Interviewer: One residue stands out on Ribonuclease VapC from a Flavobacteriales bacterium: a negatively charged glutamate on a helix, in a site where many of the neighbours are greasy. VapC proteins are typically the toxin half of a bacterial toxin-antitoxin pair. The binder is a nanobody, and both chains are numbered straight through from their first residue.
Target sequence: MSGESLVLDTNVALFLLRGDRSAADAIAGQRVVISFITYMELLSKPGMSRAETKAVTAFVNEWPMIELDARIMEEAIRLRKTYRLKIPDAIVAATALTQQIPLLTADGDFERIKDEVAVLMYEV
Starting nanobody, the first parent sequence: QVQLQESGGGLVQPGGSLRLSCAASGDISRFLLMGWYRQSPGKQRELVATISLLGITNHVYSVKGRFTISRENAKNAWYLQMNSLKPEDTGVYYCHALRGSRLFSWGQGTQVTVSS

Co-folded model of the target and the binder:
């Protein structure tokens, strides 16, 4: 990756928390941001131990989080209608689109939007 | 920039053991990934083992069952316990870390020599 900013989806963030080497290599030296939906999903995972919660909290606080605003909401609505994305995916995609930043993901559903969003697929 | 210092290398006979230490000048409780790499004579630096923020470890196949990575957040350090050492384990061992997307440079390295 040539020094660009990246938006992570939740699955990539989970792989990083598990120590996935490919995910770590993909983000090393890059500017990374997350959407508020990824922030919520990581911190609201049921059944986390106290130690896991502390670690996940430290992890999400290392990244700038992009909050939902009117522009992201409008683009998420359009992207969901156009590409039949689930609402969380539409918000992640809209975040990448409005920030003009590539989306790093392992989720094949995002292939549908690559005409509008630079989608970087990494292999699990 | 956090500085890393390796120690614990030495000369040991085949079958012997060594424990390497990486001391960090900063708080490692936020490190996403901590690792050990080695460089054998005439070869490129290669991964040996990693430990994640959640404590999940990964070891390359050639050392699996013989080497164990671990960490002590309270001491800002992580370790490589090396057992059943073989001559092919000879090399300079470096620690390396990632916090967020920020890479911390290799330490100075510590020499491990396994020979009879």
């Amino acid at each position: 990756m040539s020094g660009e900013s990246l938006v992570l989806d939740t699955n990539v963030a989970l792989f990083l928390l598990r120590g996935d080497r490919s995910a770590a290599d993909a983000i090393a030296g890059q500017r990374v941001v997350i959407s508020f939906i990824t922030y919520m999903e990581l911190l609201s995972k049921p059944g986390m131990s106290r130690a896991e919660t502390k670690a996940v909290t430290a992890f999400v606080n290392e990244w700038p989080m992009i909050e939902l605003d009117a522009r992201i909401m409008e683009e998420a609505i359009r992207l969901r209608k156009t590409y039949r994305l689930k609402i969380p995916d539409a918000i992640v995609a809209a975040t990448a689109l409005t920030q003009q930043i590539p989306l790093l993901t392992a989720d094949g559903d995002f292939e549908r939007i690559k005409d509008e969003v630079a989608v970087l697929m990494y292999e699990v | 920039q956090v500085q890393l210092q390796e120690s614990g290398g030495g000369l040991v006979q085949p079958g012997g053991s060594l424990r390497l230490s990486c001391a960090a000048s900063g708080d490692i409780s936020r490190f996403l990934l901590m690792g050990w790499y080695r460089q054998s004579p005439g070869k490129q630096r290669e991964l040996v083992a990693t430990i994640s923020l959640l404590g999940i470890t990964n070891h390359v196949y050639s050392v699996k069952g013989r080497f164990t990575i671990s960490r002590e957040n309270a001491k800002n350090a992580w370790y490589l316990q090396m057992n059943s050492l073989k001559p092919e384990d000879t090399g300079v061992y470096y620690c390396h870390a990632l916090r967020g997307s920020r890479l911390f440079s290799w330490g100075q390295g510590t020499q491990v020599t396994v020979s009879s």
How does the nanobody meet that glutamate?

Designer: The glutamate is the target's E62, and two binder arginines form salt bridges with it: R30 in CDR1 and R99 in CDR3. Around them, binder leucines cover greasy target residues such as L16, L17, A55 and F59, while the binder's S101 hydrogen-bonds along the target's G29 and Q30. Everything here, structures and binding effects alike, is computed; nothing has been measured in a laboratory.

Interviewer: Start in CDR3, at a leucine. Characterise the effect of L to R at position 103 on binding to the target.

Designer: Binding is predicted to suffer, plainly. In the parent sequence, L103 rests against the target's small, nonpolar A28. With R103 the model settles on no placement it trusts, so there are no new contacts to read. A likely reason is that a charged side chain is a poor stand-in for a greasy one beside an alanine. The parent sequence stays as it is.

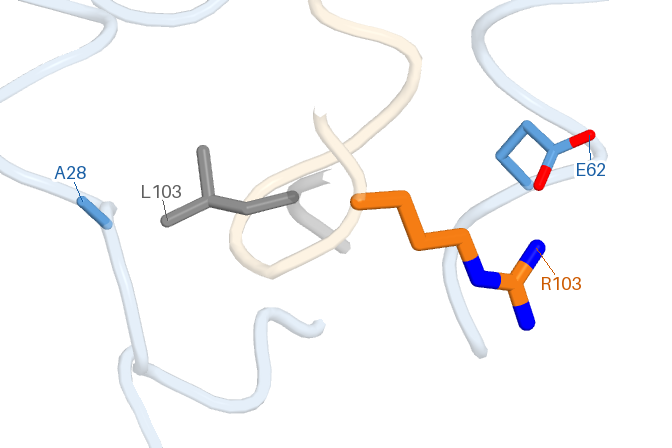
L to R at position 103, with the old side chain in gray, the new one in orange and the target's A28 and E62 in blue. These views use one predicted model apiece and draw its polar contacts as dashes; only those that persist from model to model count as bonds in the text.

Interviewer: Now CDR2, where the parent sequence has an asparagine. N to Y at position 58: good idea or bad idea for binding?

Designer: Bad idea; binding is predicted to drop by a large margin. N58 only grazes the target's R18 and G19, so little contact is at stake in the parent sequence. Y58 comes without a dependable pose. Tyrosine is much bulkier than asparagine, and perhaps there is no room for it here. The swap is not kept.

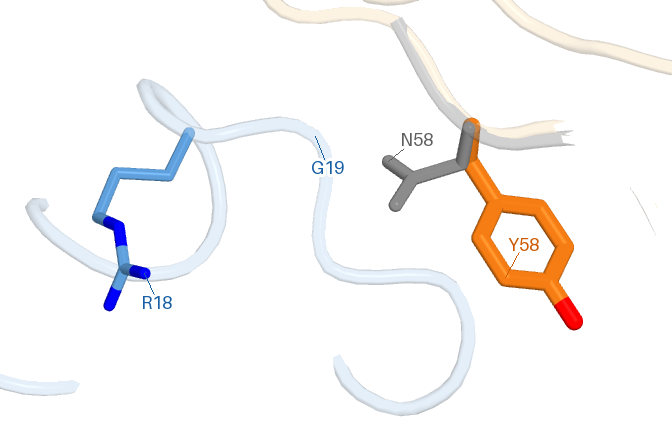
N to Y at position 58, laid onto the earlier design's pose, with the target's R18 and G19.

Interviewer: Back to CDR3 and another leucine. After L to R at position 98, does the binder attach to the target better than before?

Designer: No, it is expected to attach less well, and the loss is plain. L98 touches three nonpolar target residues, A24, I27 and A28. The model cannot place R98 with confidence. My inference is that a full positive charge sits badly against that greasy trio. The parent sequence is unchanged.

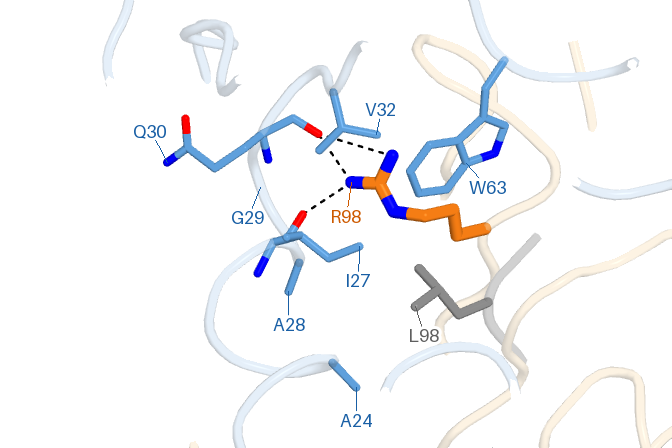
L to R at position 98, with the target's A24, I27, A28, G29, Q30, V32 and W63.

Interviewer: A few residues along, the parent sequence has an arginine. Label the R to Q variant at position 102 as gain, loss or neutral with respect to binding.

Designer: Gain, a plain one, as predicted. The contacts don't explain it: neither R102 nor Q102 holds any lasting contact with the target, and the one listed change is that the binder's L98 lets go of the target's A28. The swap does remove a positive charge, but nothing shows that this is the cause. Q102 is carried forward into the parent sequence.

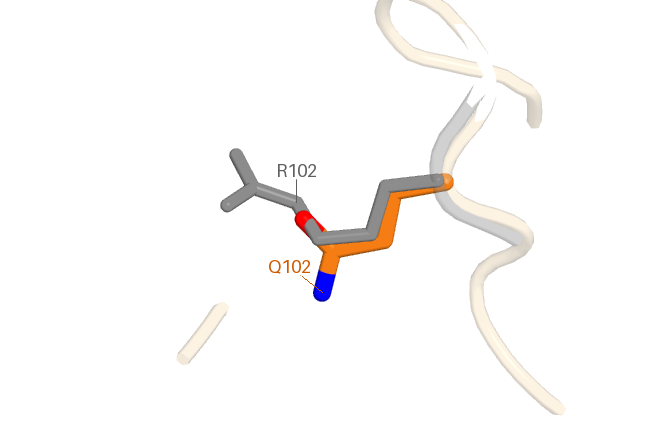
R to Q at position 102, where no target residue is close enough to be drawn.

Interviewer: With Q102 in place, turn to CDR1 and one of the arginines facing E62. Characterise the effect of R to S at position 30 on binding.

Designer: Binding is predicted to suffer, plainly. R30 has a salt bridge with the target's E62. S30 replaces it with a hydrogen bond to E62 and rests on the target's A58. Elsewhere the binder's L98 picks up I27, while L103 loses A28. The likeliest reason is charge: serine can hydrogen-bond to a glutamate but cannot balance its negative charge. R30 stays.

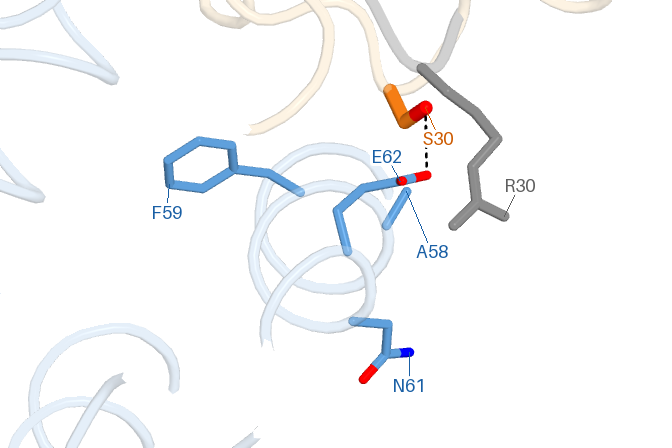
R to S at position 30, with the target's A58, F59, N61 and E62.

Interviewer: Position 98 in CDR3, with a different replacement. L to F there: good idea or bad idea for binding?

Designer: Bad idea; a large drop is predicted. In the current parent sequence, L98 leans on the target's A24. F98 leaves the model without a pose it can stand behind. Phenylalanine is greasy too, so its extra bulk is the more likely problem than its polarity. L98 stays for now.

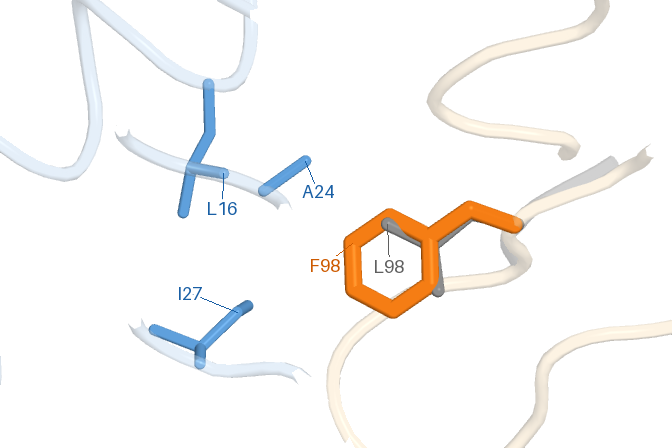
L to F at position 98, with the target's L16, A24 and I27.

Interviewer: Next is the CDR3 serine that hydrogen-bonds to the target. After S to N at position 101, does the binder attach better than before?

Designer: No, it is predicted to attach far less well. S101 does several jobs: it packs against the target's I27 and W63, its backbone hydrogen-bonds with the backbone of G29, and its side chain hydrogen-bonds to the backbone of Q30. None of this can be confirmed for N101, whose placement is uncertain. Asparagine can also hydrogen-bond, so its larger size is the likelier fault. S101 is retained.

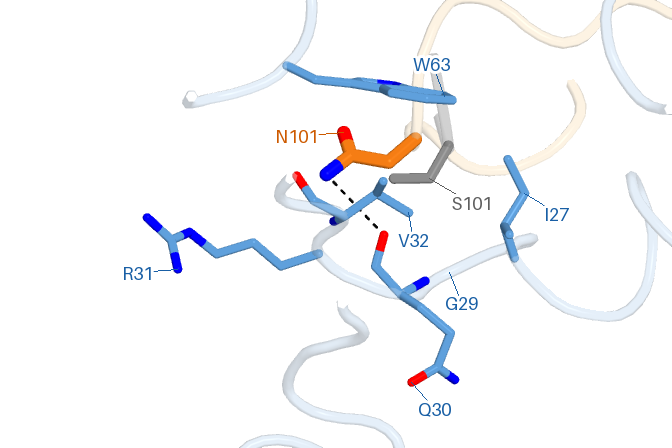
S to N at position 101, with the target's I27, G29, Q30, R31, V32 and W63.

Interviewer: Same serine, smaller change. Label S to A at position 101 as gain, loss or neutral.

Designer: Loss, and a large one, by the prediction. The parent sequence's contacts are those just described, and A101 yields no reliable pose to compare with them. Alanine is close to serine in size but has no hydroxyl, so it cannot make the side-chain hydrogen bond to the target's Q30. That missing bond is the probable reason. The parent sequence keeps S101.

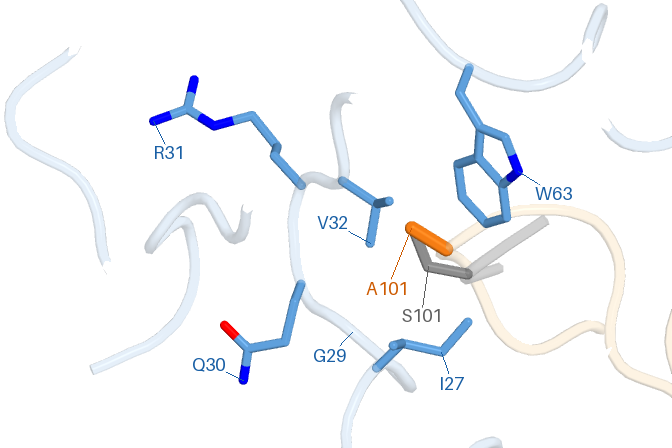
S to A at position 101, laid onto the earlier design's pose, with the target's I27, G29, Q30, R31, V32 and W63.

Interviewer: Position 98 once more, this time with a polar, uncharged side chain. Characterise the effect of L to Q on binding.

Designer: Binding is predicted to improve, by a large margin. The swapped residue itself does less: L98 packs on the target's A24, and Q98 merely brushes it. The gains lie elsewhere on the binder. L54 forms a backbone-to-backbone hydrogen bond with the target's L17, Q102 settles on G29, and F104 takes up A28 as L103 leaves it. Perhaps those new contacts outweigh the small greasy one given up. Q98 joins Q102 in the parent sequence.

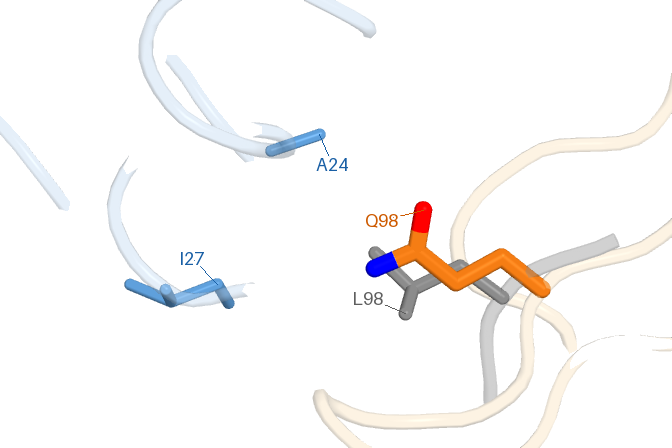
L to Q at position 98, with the target's A24 and I27.

Interviewer: To CDR2, with both glutamines in place. L to I at position 53: good idea or bad idea for binding?

Designer: Good idea; affinity is predicted to rise, plainly. L53 packs on the target's F59, and I53 covers both F59 and L17. The price is the backbone hydrogen bond between the binder's L54 and the target's L17, which disappears. The two side chains are equally greasy and equal in size but differently branched, so a better fit of shape may be the reason. I53 is carried forward with Q98 and Q102.

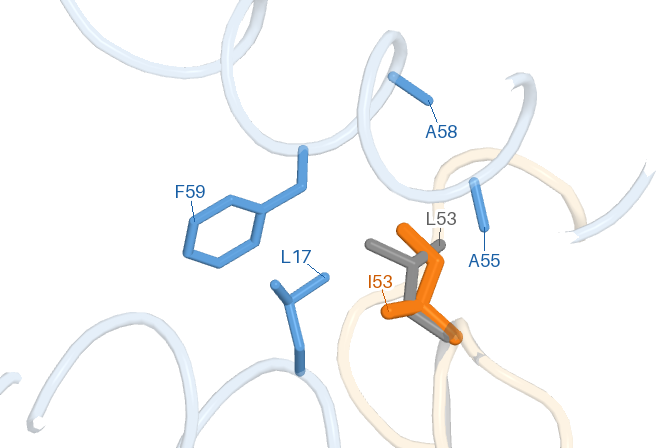
L to I at position 53, with the target's L17, A55, A58 and F59.

Interviewer: CDR3 has a glycine between R99 and S101. After G to L at position 100, does the binder attach better than before?

Designer: No, it is predicted to attach far less well, even though contact at this position grows. G100 just skims the target's E62 and W63, whereas L100 packs on A58, F59 and E62. In exchange, the binder's I53 loses F59 and R99 loses its packing on E62. The added side chain probably crowds its neighbours. G100 remains.

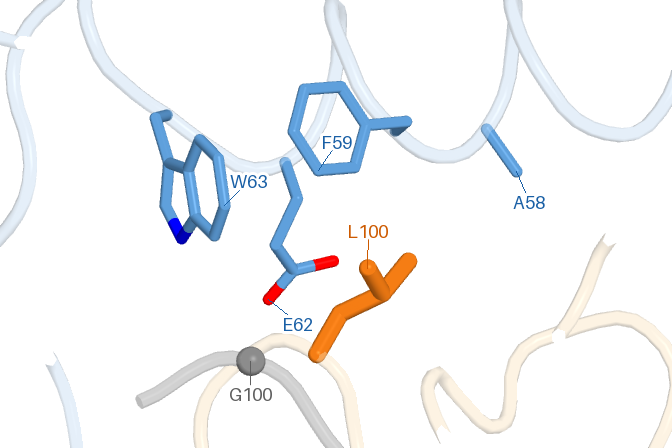
G to L at position 100, with the target's A58, F59, E62 and W63.

Interviewer: The same glycine, with an aromatic side chain that can also hydrogen-bond. Label G to Y at position 100 as gain, loss or neutral.

Designer: Loss, again a large one in the prediction. Y100 packs on the target's E62 and hydrogen-bonds to it, where G100 has only glancing contact. Yet the binder's R99 gives up its packing on that same E62. As with leucine, the likely cause is bulk where the parent sequence has none. The swap is discarded.

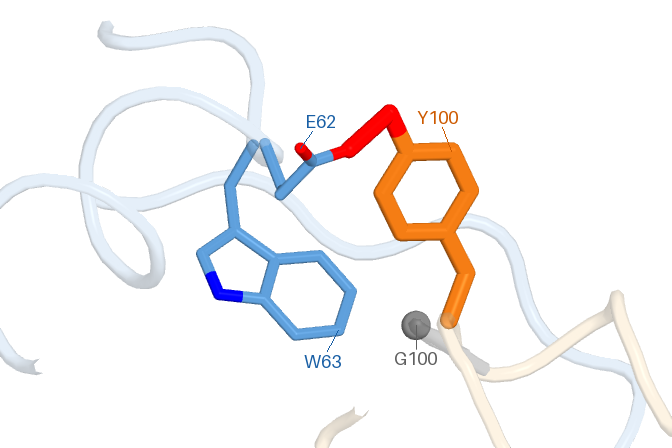
G to Y at position 100, with the target's E62 and W63.

Interviewer: Beside I53 in CDR2 is a leucine. Characterise the effect of L to Y at position 54 on binding.

Designer: Binding is predicted to suffer badly. L54 packs on the target's L17 and E52. Y54 gives no trustworthy pose, so what becomes of those contacts is unknown. Tyrosine is larger and carries a polar hydroxyl, and its size alone may be too much for this spot. L54 stays.

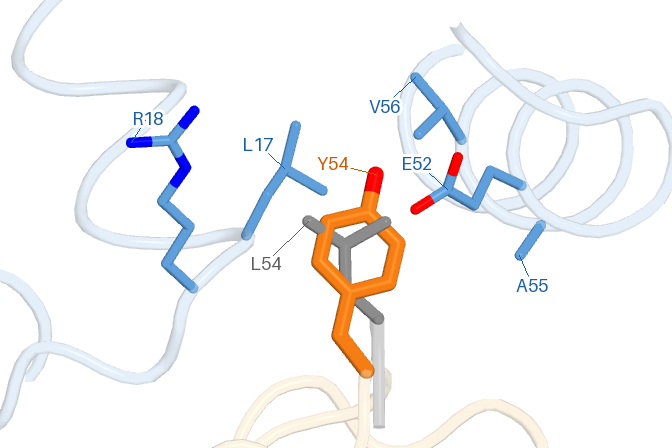
L to Y at position 54, with the target's L17, R18, E52, A55 and V56.

Interviewer: The same leucine, trimmed instead of enlarged. L to V at position 54: good idea or bad idea for binding?

Designer: Bad idea; binding is expected to drop, plainly. V54 keeps the target's L17 and gains A55, but no longer reaches E52. Over in CDR3, the binder's R99 loses its packing on E62. Valine is just as greasy but shorter, so lost reach is a reasonable guess. The parent sequence holds.

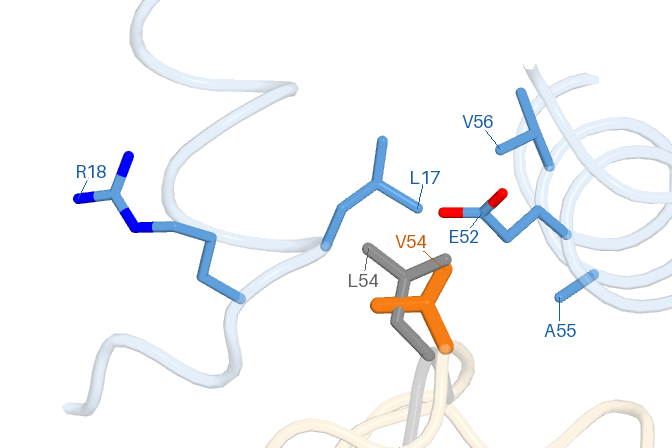
L to V at position 54, with the target's L17, R18, E52, A55 and V56.

Interviewer: And a greasy aromatic at that position. After L to F at position 54, does the binder attach better than before?

Designer: No, much less well, according to the prediction. F54 holds on to the target's L17 but drops E52, and the binder's S101 loses its packing on W63. The bulky ring probably fits less well than leucine's slimmer side chain. L54 is kept.

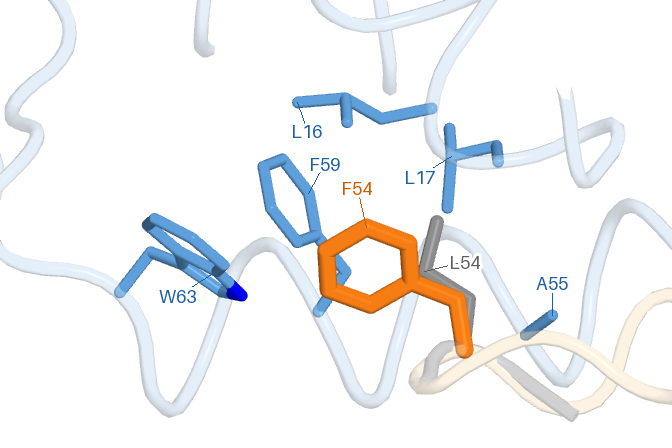
L to F at position 54, with the old binder laid onto the new pose and the target's L16, L17, A55, F59 and W63.

Interviewer: Return to the serine in CDR3, now with no side chain at all. Label S to G at position 101 as gain, loss or neutral.

Designer: Loss, a plain one, as modelled. G101 keeps the backbone hydrogen bond with the target's G29. Gone are the packing on I27 and W63 and the side-chain hydrogen bond to the backbone of Q30. The natural inference is that the backbone bond alone is not enough. S101 stays in the parent sequence.

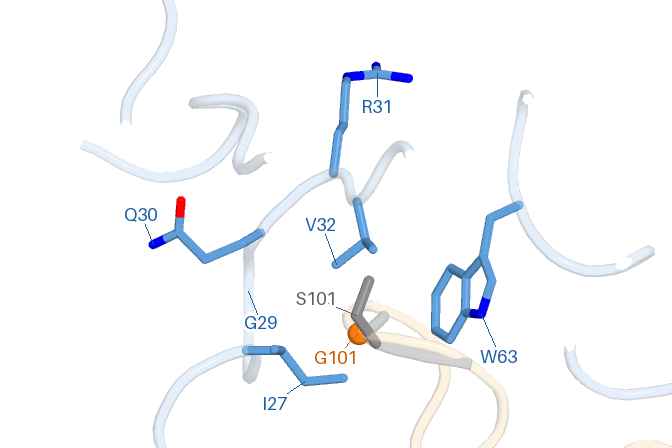
S to G at position 101, with the target's I27, G29, Q30, R31, V32 and W63.

Interviewer: Where does that leave the parent sequence?

Designer: The best design carries three swaps, R to Q at 102, L to Q at 98 and L to I at 53, and is predicted to bind far better than the start.
Final nanobody: QVQLQESGGGLVQPGGSLRLSCAASGDISRFLLMGWYRQSPGKQRELVATISILGITNHVYSVKGRFTISRENAKNAWYLQMNSLKPEDTGVYYCHAQRGSQLFSWGQGTQVTVSS

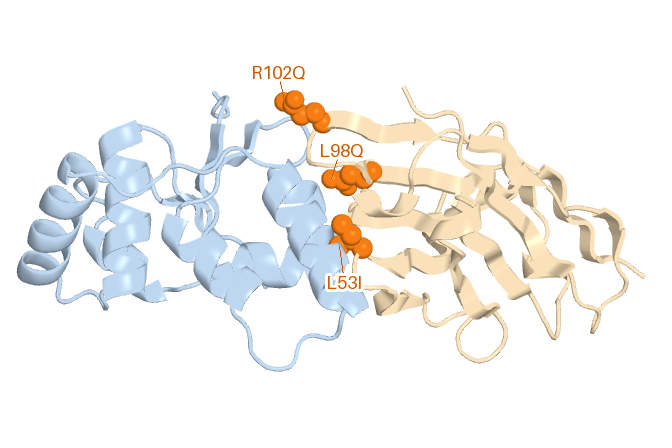
The whole final complex, with the target in pale blue, the binder in pale orange and the side chains that differ from the start as orange spheres.

Interviewer: So what does this target want from a binder?

Designer: The predictions favor positive charge for the target's E62. R99 makes a salt bridge with it in the final model. R30 is worth keeping too, since serine there is predicted to be worse, although its own salt bridge is not among the final model's contacts.

For the greasy helices, they favor aliphatic side chains of the right size: I53 on L17 and F59, and L54 on L17 and E52. At 54, valine, phenylalanine and tyrosine all lose out. L32, also greasy, covers L16 and F59 but was never varied.

Along G29 and Q30, they favor serine at 101, small and with a hydroxyl; asparagine, alanine and glycine each fall short. Next door, G100 is best left bare, as both larger side chains tried there are predicted to cost a great deal, despite touching more of the target.

At 98, glutamine is favored, while arginine and phenylalanine are not. At 102, glutamine beats arginine, for reasons the contacts leave open. Arginine at 103 and tyrosine at 58 are best avoided, though each rests on a single trial. The broader caution is that a swap can add contacts at its own position and still weaken the predicted interface around it.